User: The target is an SCP domain-containing protein from Paeniclostridium sordellii, possibly just one domain of it, and the binder is a 91-residue minibinder.

Target: MSGLSQETFNALNAFRQANGVAPLAYSSSEQSRANAQAEYNARTKTFGHDFDQISLGSGVADAQAYINQWANSEGHKNSMLDEMNTRGAVSVYKDSEGNYFVVASFGYDW

Starting binder: PSRKLRRIASKFMEKMKKDKEVRKQAEKILDVLEDAEENYNEETREAFVEVLREVIGDDEDLVVTKEDLDDEEEARKFAKFLKKRVEKVLK

Folding the sequences together gives this model.
Amino acid sequence: MSGLSQETFNALNAFRQANGVAPLAYSSSEQSRANAQAEYNARTKTFGHDFDQISLGSGVADAQAYINQWANSEGHKNSMLDEMNTRGAVSVYKDSEGNYFVVASFGYDW
Amino acid sequence: PSRKLRRIASKFMEKMKKDKEVRKQAEKILDVLEDAEENYNEETREAFVEVLREVIGDDEDLVVTKEDLDDEEEARKFAKFLKKRVEKVLK
């Protein structure tokens, strides 16, 4: 996990805790899902996501900016704060043009 | 849980959150999930499949079958999981 990916995962958990939701446990399988999606998004210049993920594109290397951007969308905010998710990871992929493709990936146990 | 069950859960909850007609059926949906959780058998499994199909609707890339729920332990856990999430949406 890159430093920016780690910082963004930490910022995601800080956002959850600030809103009364337990932090996500780090998941290597969710990291793999997030990496695959972020790399795909960068290669195809898209901002889609697989199930139980959220994504964004950005021109800056700023973990808090990514969290704030998601928080400004009610759907993405609800995904970040869903207490039924117990595991997760974040991938930040920078393309050759300086664009960042960010994916947060969520998992749960039942 | 399997990748397919996770896809089903995600789509099911999307519909619960966004579709008013689905939410009108919430009592029926919760009863089916509770029955599957408490008394898993062929009848409750079939009802569970039907509810998943009704809520998810038409999606040629995500077709729910009885075989998706043939593992009793996993199916009961899945029913419990969905029941809890549906209850949260309805608050």

Where do they meet?

Model: Mostly on target loops, around Phe51, Asp52, Asp82, Met84 and Tyr108 through Trp110, with Glu30 and Arg33 on helices and Arg87 on a strand. The binder presents mainly helices 1 and 5. All structures and binding effects here are computed, not measured.

User: Take the starting binder as the template, which any improved mutant replaces. What is the verdict on p.Arg3Tyr?

Model: Neutral, as predicted. In helix 1, arginine forms a salt bridge with target Asp50 but sits near the like-charged target Arg33. Tyrosine gives up both and still rests against target Phe51, so lost attraction and relieved repulsion may cancel.

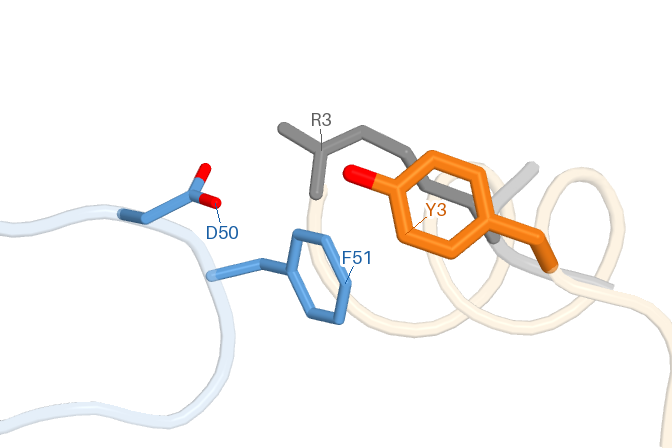
Binder p.Arg3Tyr by target Asp50 and Phe51, with the old side chain gray, the new one orange and target residues blue. These views use one predicted model apiece and draw its polar contacts as dashes; the text follows the consensus of the predictions, so the two can differ.

User: Does p.Arg3His raise binding?

Model: It doesn't; it lowers predicted binding. The mutant has no reliable placement on the target. Since tyrosine is tolerated, losing the charge is not the whole story; the smaller histidine may cover target Phe51 less well.

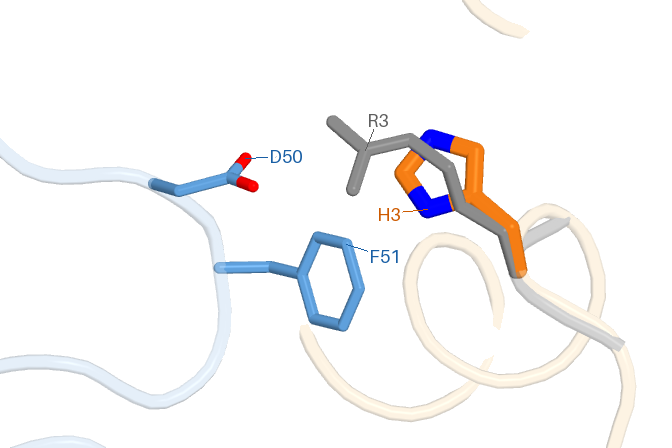
Binder p.Arg3His, overlaid on the template's pose, by target Asp50 and Phe51.

User: Would p.Arg6Met be a step backward?

Model: Yes, modelled binding worsens. This helix 1 arginine, though near target Arg33, pairs with target Glu30, lies against Phe51 and hydrogen-bonds to the backbone of Phe106. The mutant's position is uncertain, plausibly because methionine cannot supply those polar links.

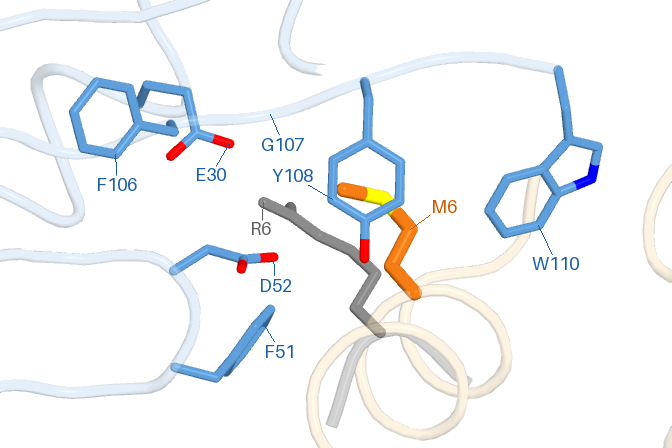
Binder p.Arg6Met amid target Glu30, Phe51, Asp52, Phe106, Gly107, Tyr108 and Trp110.

User: Is binding preserved, improved or reduced after p.Phe78Met?

Model: Improved, by prediction, so this mutant becomes the template. Both side chains reach from helix 5 to target Trp110. Flexible methionine may fit the indole better than a rigid ring does, though the contacts alone don't show why.

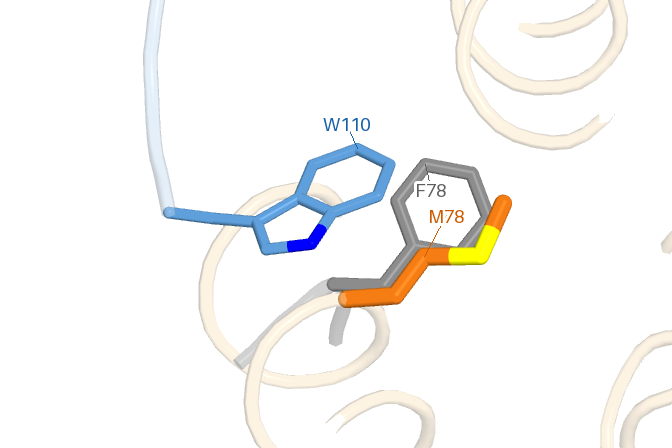
Binder p.Phe78Met beside target Trp110.

User: Suppose p.Lys77Arg is introduced. What happens?

Model: Little change is expected. Lysine in helix 5 already leans on target Trp110. Arginine does too and adds a hydrogen bond to its backbone, without evident gain, so the template keeps lysine.

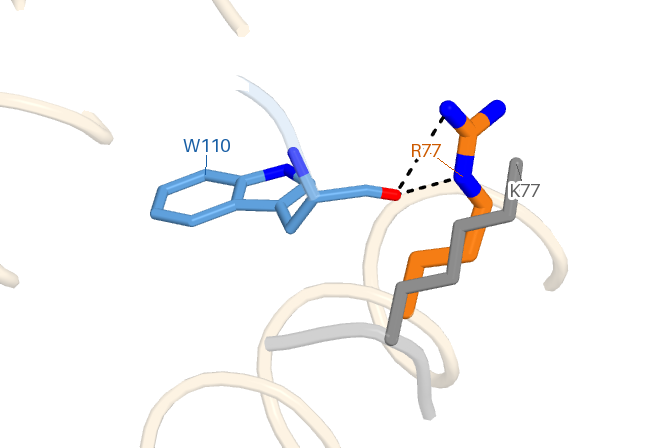
Binder p.Lys77Arg beside target Trp110.

User: Your verdict on p.Arg85Tyr?

Model: Predicted to be neutral. This helix 5 position loses its salt bridge to target Asp82 but stays against Met84. Meanwhile helix 1 gains contacts with target Tyr108, and binder Arg3 leaves target Asp50, Phe51 and Arg33. The changes may offset each other, and the template stands.

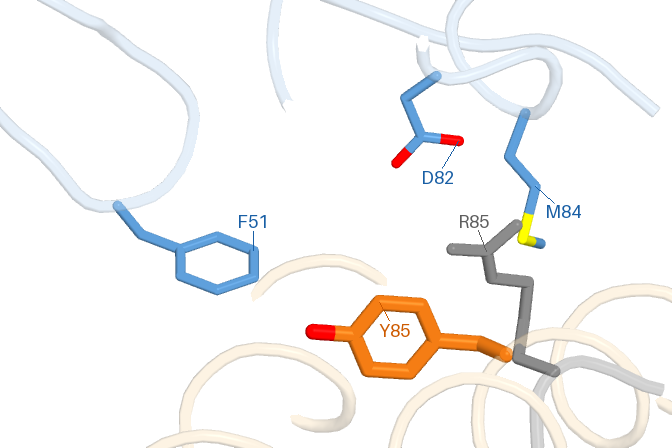
Binder p.Arg85Tyr with target Phe51, Asp82 and Met84.

User: Say whether p.Arg7Asn raises binding.

Model: It does in the prediction, giving a new template. Asparagine touches target Phe51 as arginine did, but its helix 1 neighbors rearrange. Binder Arg3 leaves target Asp50 and Phe51 for Glu30 and Arg33, while binder Arg6 releases target Glu30 and gains a backbone hydrogen bond with Tyr108. A shorter, uncharged side chain may let the helix settle better.

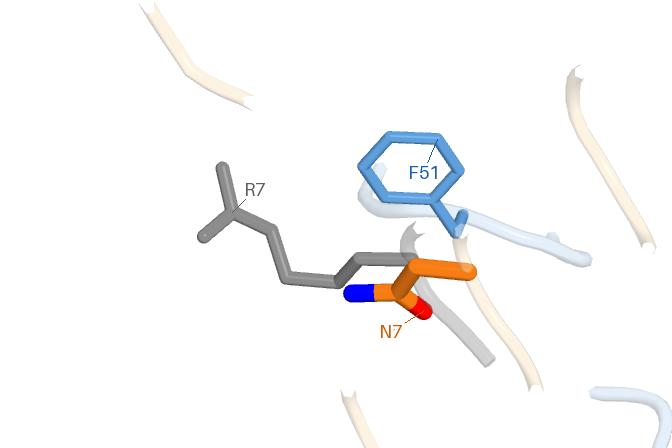
Binder p.Arg7Asn beside target Phe51.

User: Is p.Met78Leu a step backward?

Model: Yes, predicted binding worsens sharply. Methionine nestles against target Trp110, whereas the leucine mutant finds no dependable pose. Both are hydrophobic, so leucine's branched shape may be the problem.

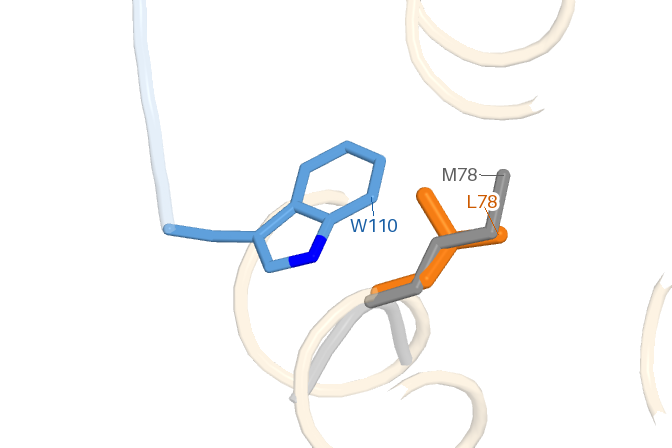
Binder p.Met78Leu, overlaid on the template's pose, beside target Trp110.

User: Does p.Lys11Tyr preserve, improve or reduce binding?

Model: It reduces computed binding. Lysine in helix 1 only grazes target Phe51, and tyrosine makes fuller contact. That looks attractive, so the contacts leave the decline unexplained.

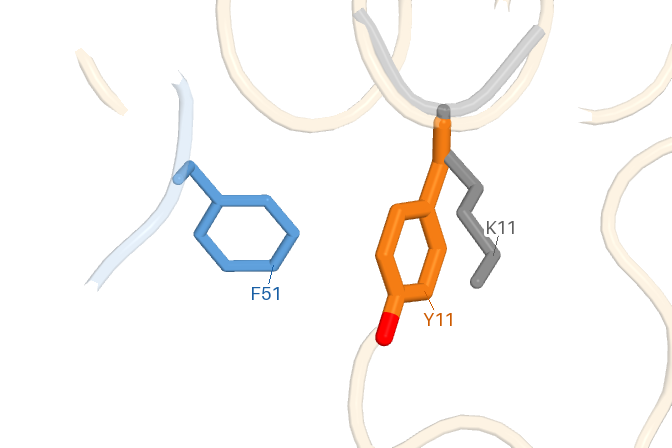
Binder p.Lys11Tyr beside target Phe51.

User: What would happen with p.Phe81Val?

Model: Binding is expected to weaken greatly. From helix 5, phenylalanine spans target Met84, Tyr108 and Trp110. Valine is probably too small to bridge that hydrophobic patch, and the mutant cannot be placed with confidence.

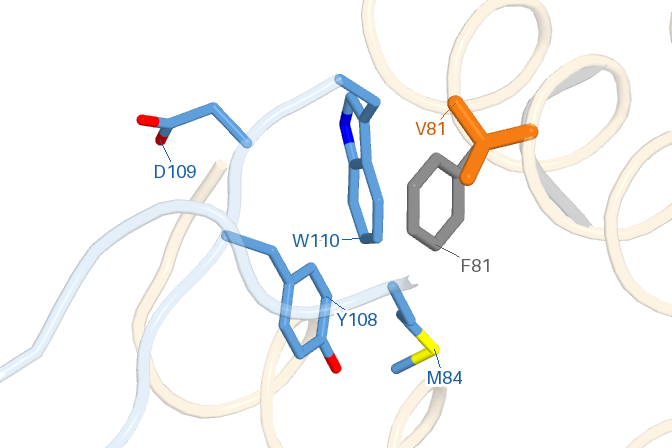
Binder p.Phe81Val, overlaid on the template's pose, by target Met84, Tyr108, Asp109 and Trp110.

User: And the verdict on p.Arg85Gln?

Model: Beneficial, as modelled, and the template now carries it. Glutamine keeps the contact with target Met84 but loses the salt bridge to Asp82, and binder Lys88 loses its own to target Glu83. Together with the tyrosine mutant, this suggests the charge is dispensable, though the contacts don't explain the gain.

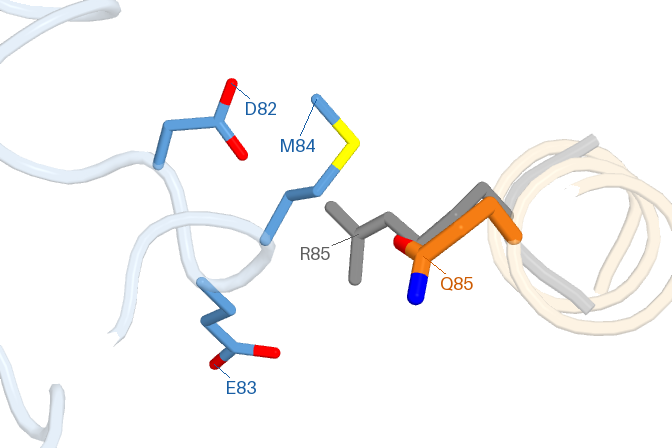
Binder p.Arg85Gln with target Asp82, Glu83 and Met84.

User: Does p.Ser10Tyr raise binding?

Model: It doesn't; predicted binding falls steeply. This helix 1 serine hydrogen-bonds to target Asp52 and Tyr108. Tyrosine keeps only the backbone bond with Tyr108 and lies against target Phe51 and Asp52. Despite new contacts from binder Pro1 and Arg6, a bulky ring seems a poor substitute for a small, well-placed hydroxyl.

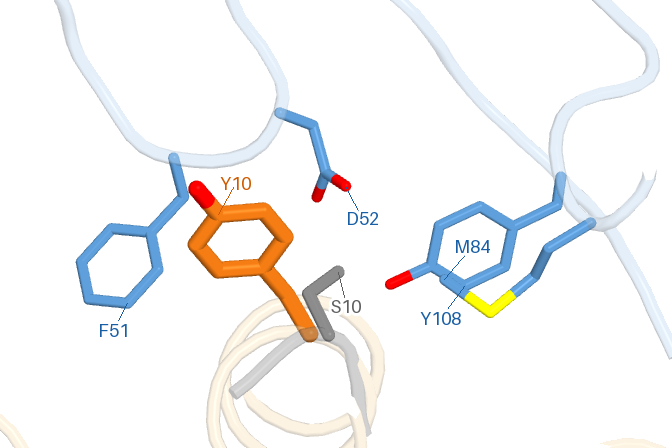
Binder p.Ser10Tyr amid target Phe51, Asp52, Met84 and Tyr108.

User: Would p.Glu74Asp set the binder back?

Model: Yes, modelled binding is much worse. Either acid hydrogen-bonds from helix 5 to target Trp110. In the mutant, binder Arg3 switches from target Glu30 to Asp50, and binder Lys77 touches target Trp110. The shorter side chain may pull the binder out of position, but the contacts hardly account for so large a loss.

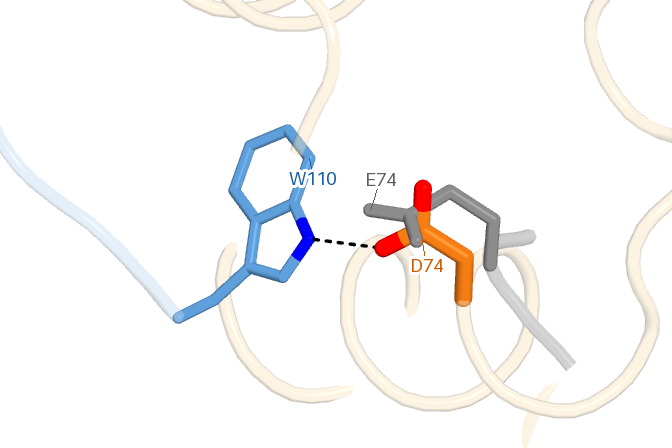
Binder p.Glu74Asp beside target Trp110.

User: Is binding preserved, improved or reduced following p.Pro1Thr?

Model: Preserved, by prediction. In the binder's opening loop, threonine keeps proline's contact with target Trp110 and adds a hydrogen bond. Binder Arg6 and Lys77 gain contacts while binder Ala9 loses target Tyr108. With no clear net benefit, proline stays.

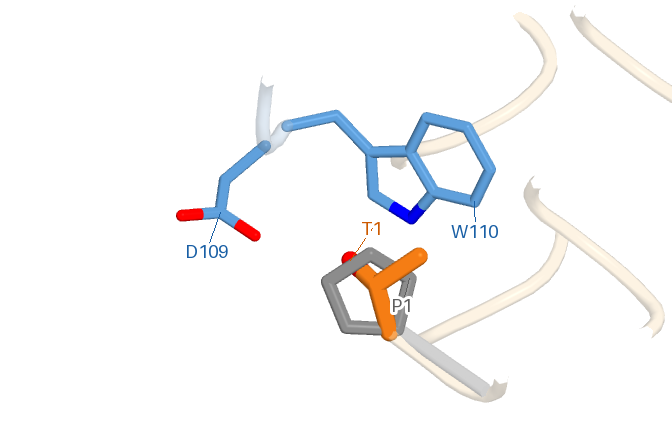
Binder p.Pro1Thr by target Asp109 and Trp110.

User: Suppose we introduce p.Arg6Gly?

Model: Binding would probably weaken severely, the prediction suggests. In this template, the arginine pairs with target Asp109, despite target Arg87 nearby. Glycine keeps the backbone bond with target Tyr108 but loses the salt bridge and may loosen the helix. As with methionine, the positive side chain appears to be missed.

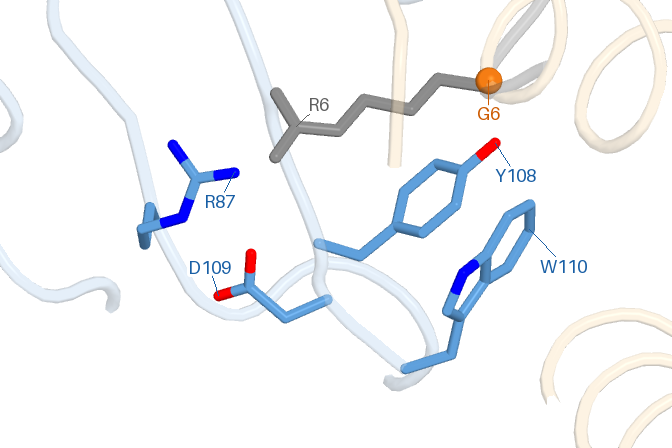
Binder p.Arg6Gly with target Arg87, Tyr108, Asp109 and Trp110.

User: What is the verdict on p.Met78Ser?

Model: Detrimental, as computed. Serine still touches target Trp110, and binder Lys77 joins it, but a small polar group probably covers the indole poorly. It costs less than leucine does, again suggesting that shape matters alongside hydrophobicity.

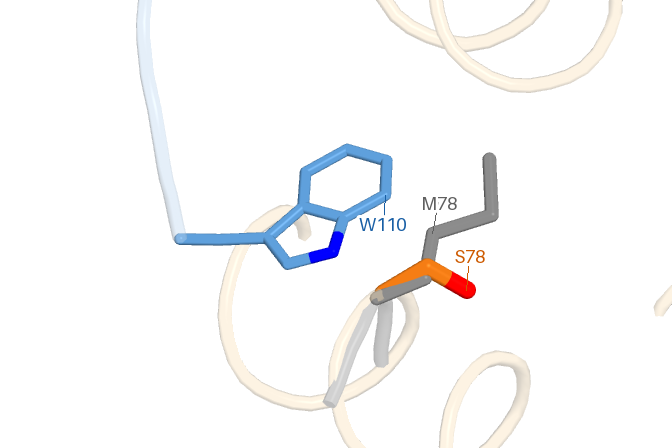
Binder p.Met78Ser beside target Trp110.

User: Which design comes out best?

Model: The template carrying p.Phe78Met, p.Arg7Asn and p.Arg85Gln. It is predicted to bind far better than the starting binder, with a confidently modelled interface.

Final binder: PSRKLRNIASKFMEKMKKDKEVRKQAEKILDVLEDAEENYNEETREAFVEVLREVIGDDEDLVVTKEDLDDEEEARKMAKFLKKQVEKVLK

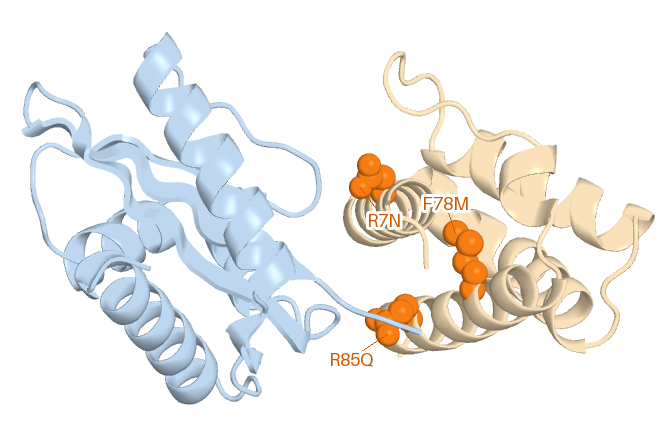
The final complex, with the target pale blue, the binder pale orange and side chains that differ from the start as orange spheres.

User: So what does this target want from a binder?

Model: The predictions favor hydrophobic cover for target Met84, Tyr108 and Trp110: a large ring at binder position 81 and a flexible methionine at 78. Around that patch, they favor binder Glu74 reaching target Trp110, binder Arg6 pairing with target Asp109, and a small binder Ser10 bonding to target Asp52 and Tyr108. Uncharged amides suit binder position 7, against target Phe51, and position 85, against target Met84.

Within the binder, they disfavor shrinking positions 74 or 81, replacing Arg6 with methionine or glycine, leucine or serine at 78, tyrosine at 10 or 11, and histidine at 3. Extra hydrogen bonds from binder positions 1 and 77 bring no clear predicted gain, so a good fit appears to matter more than added contacts.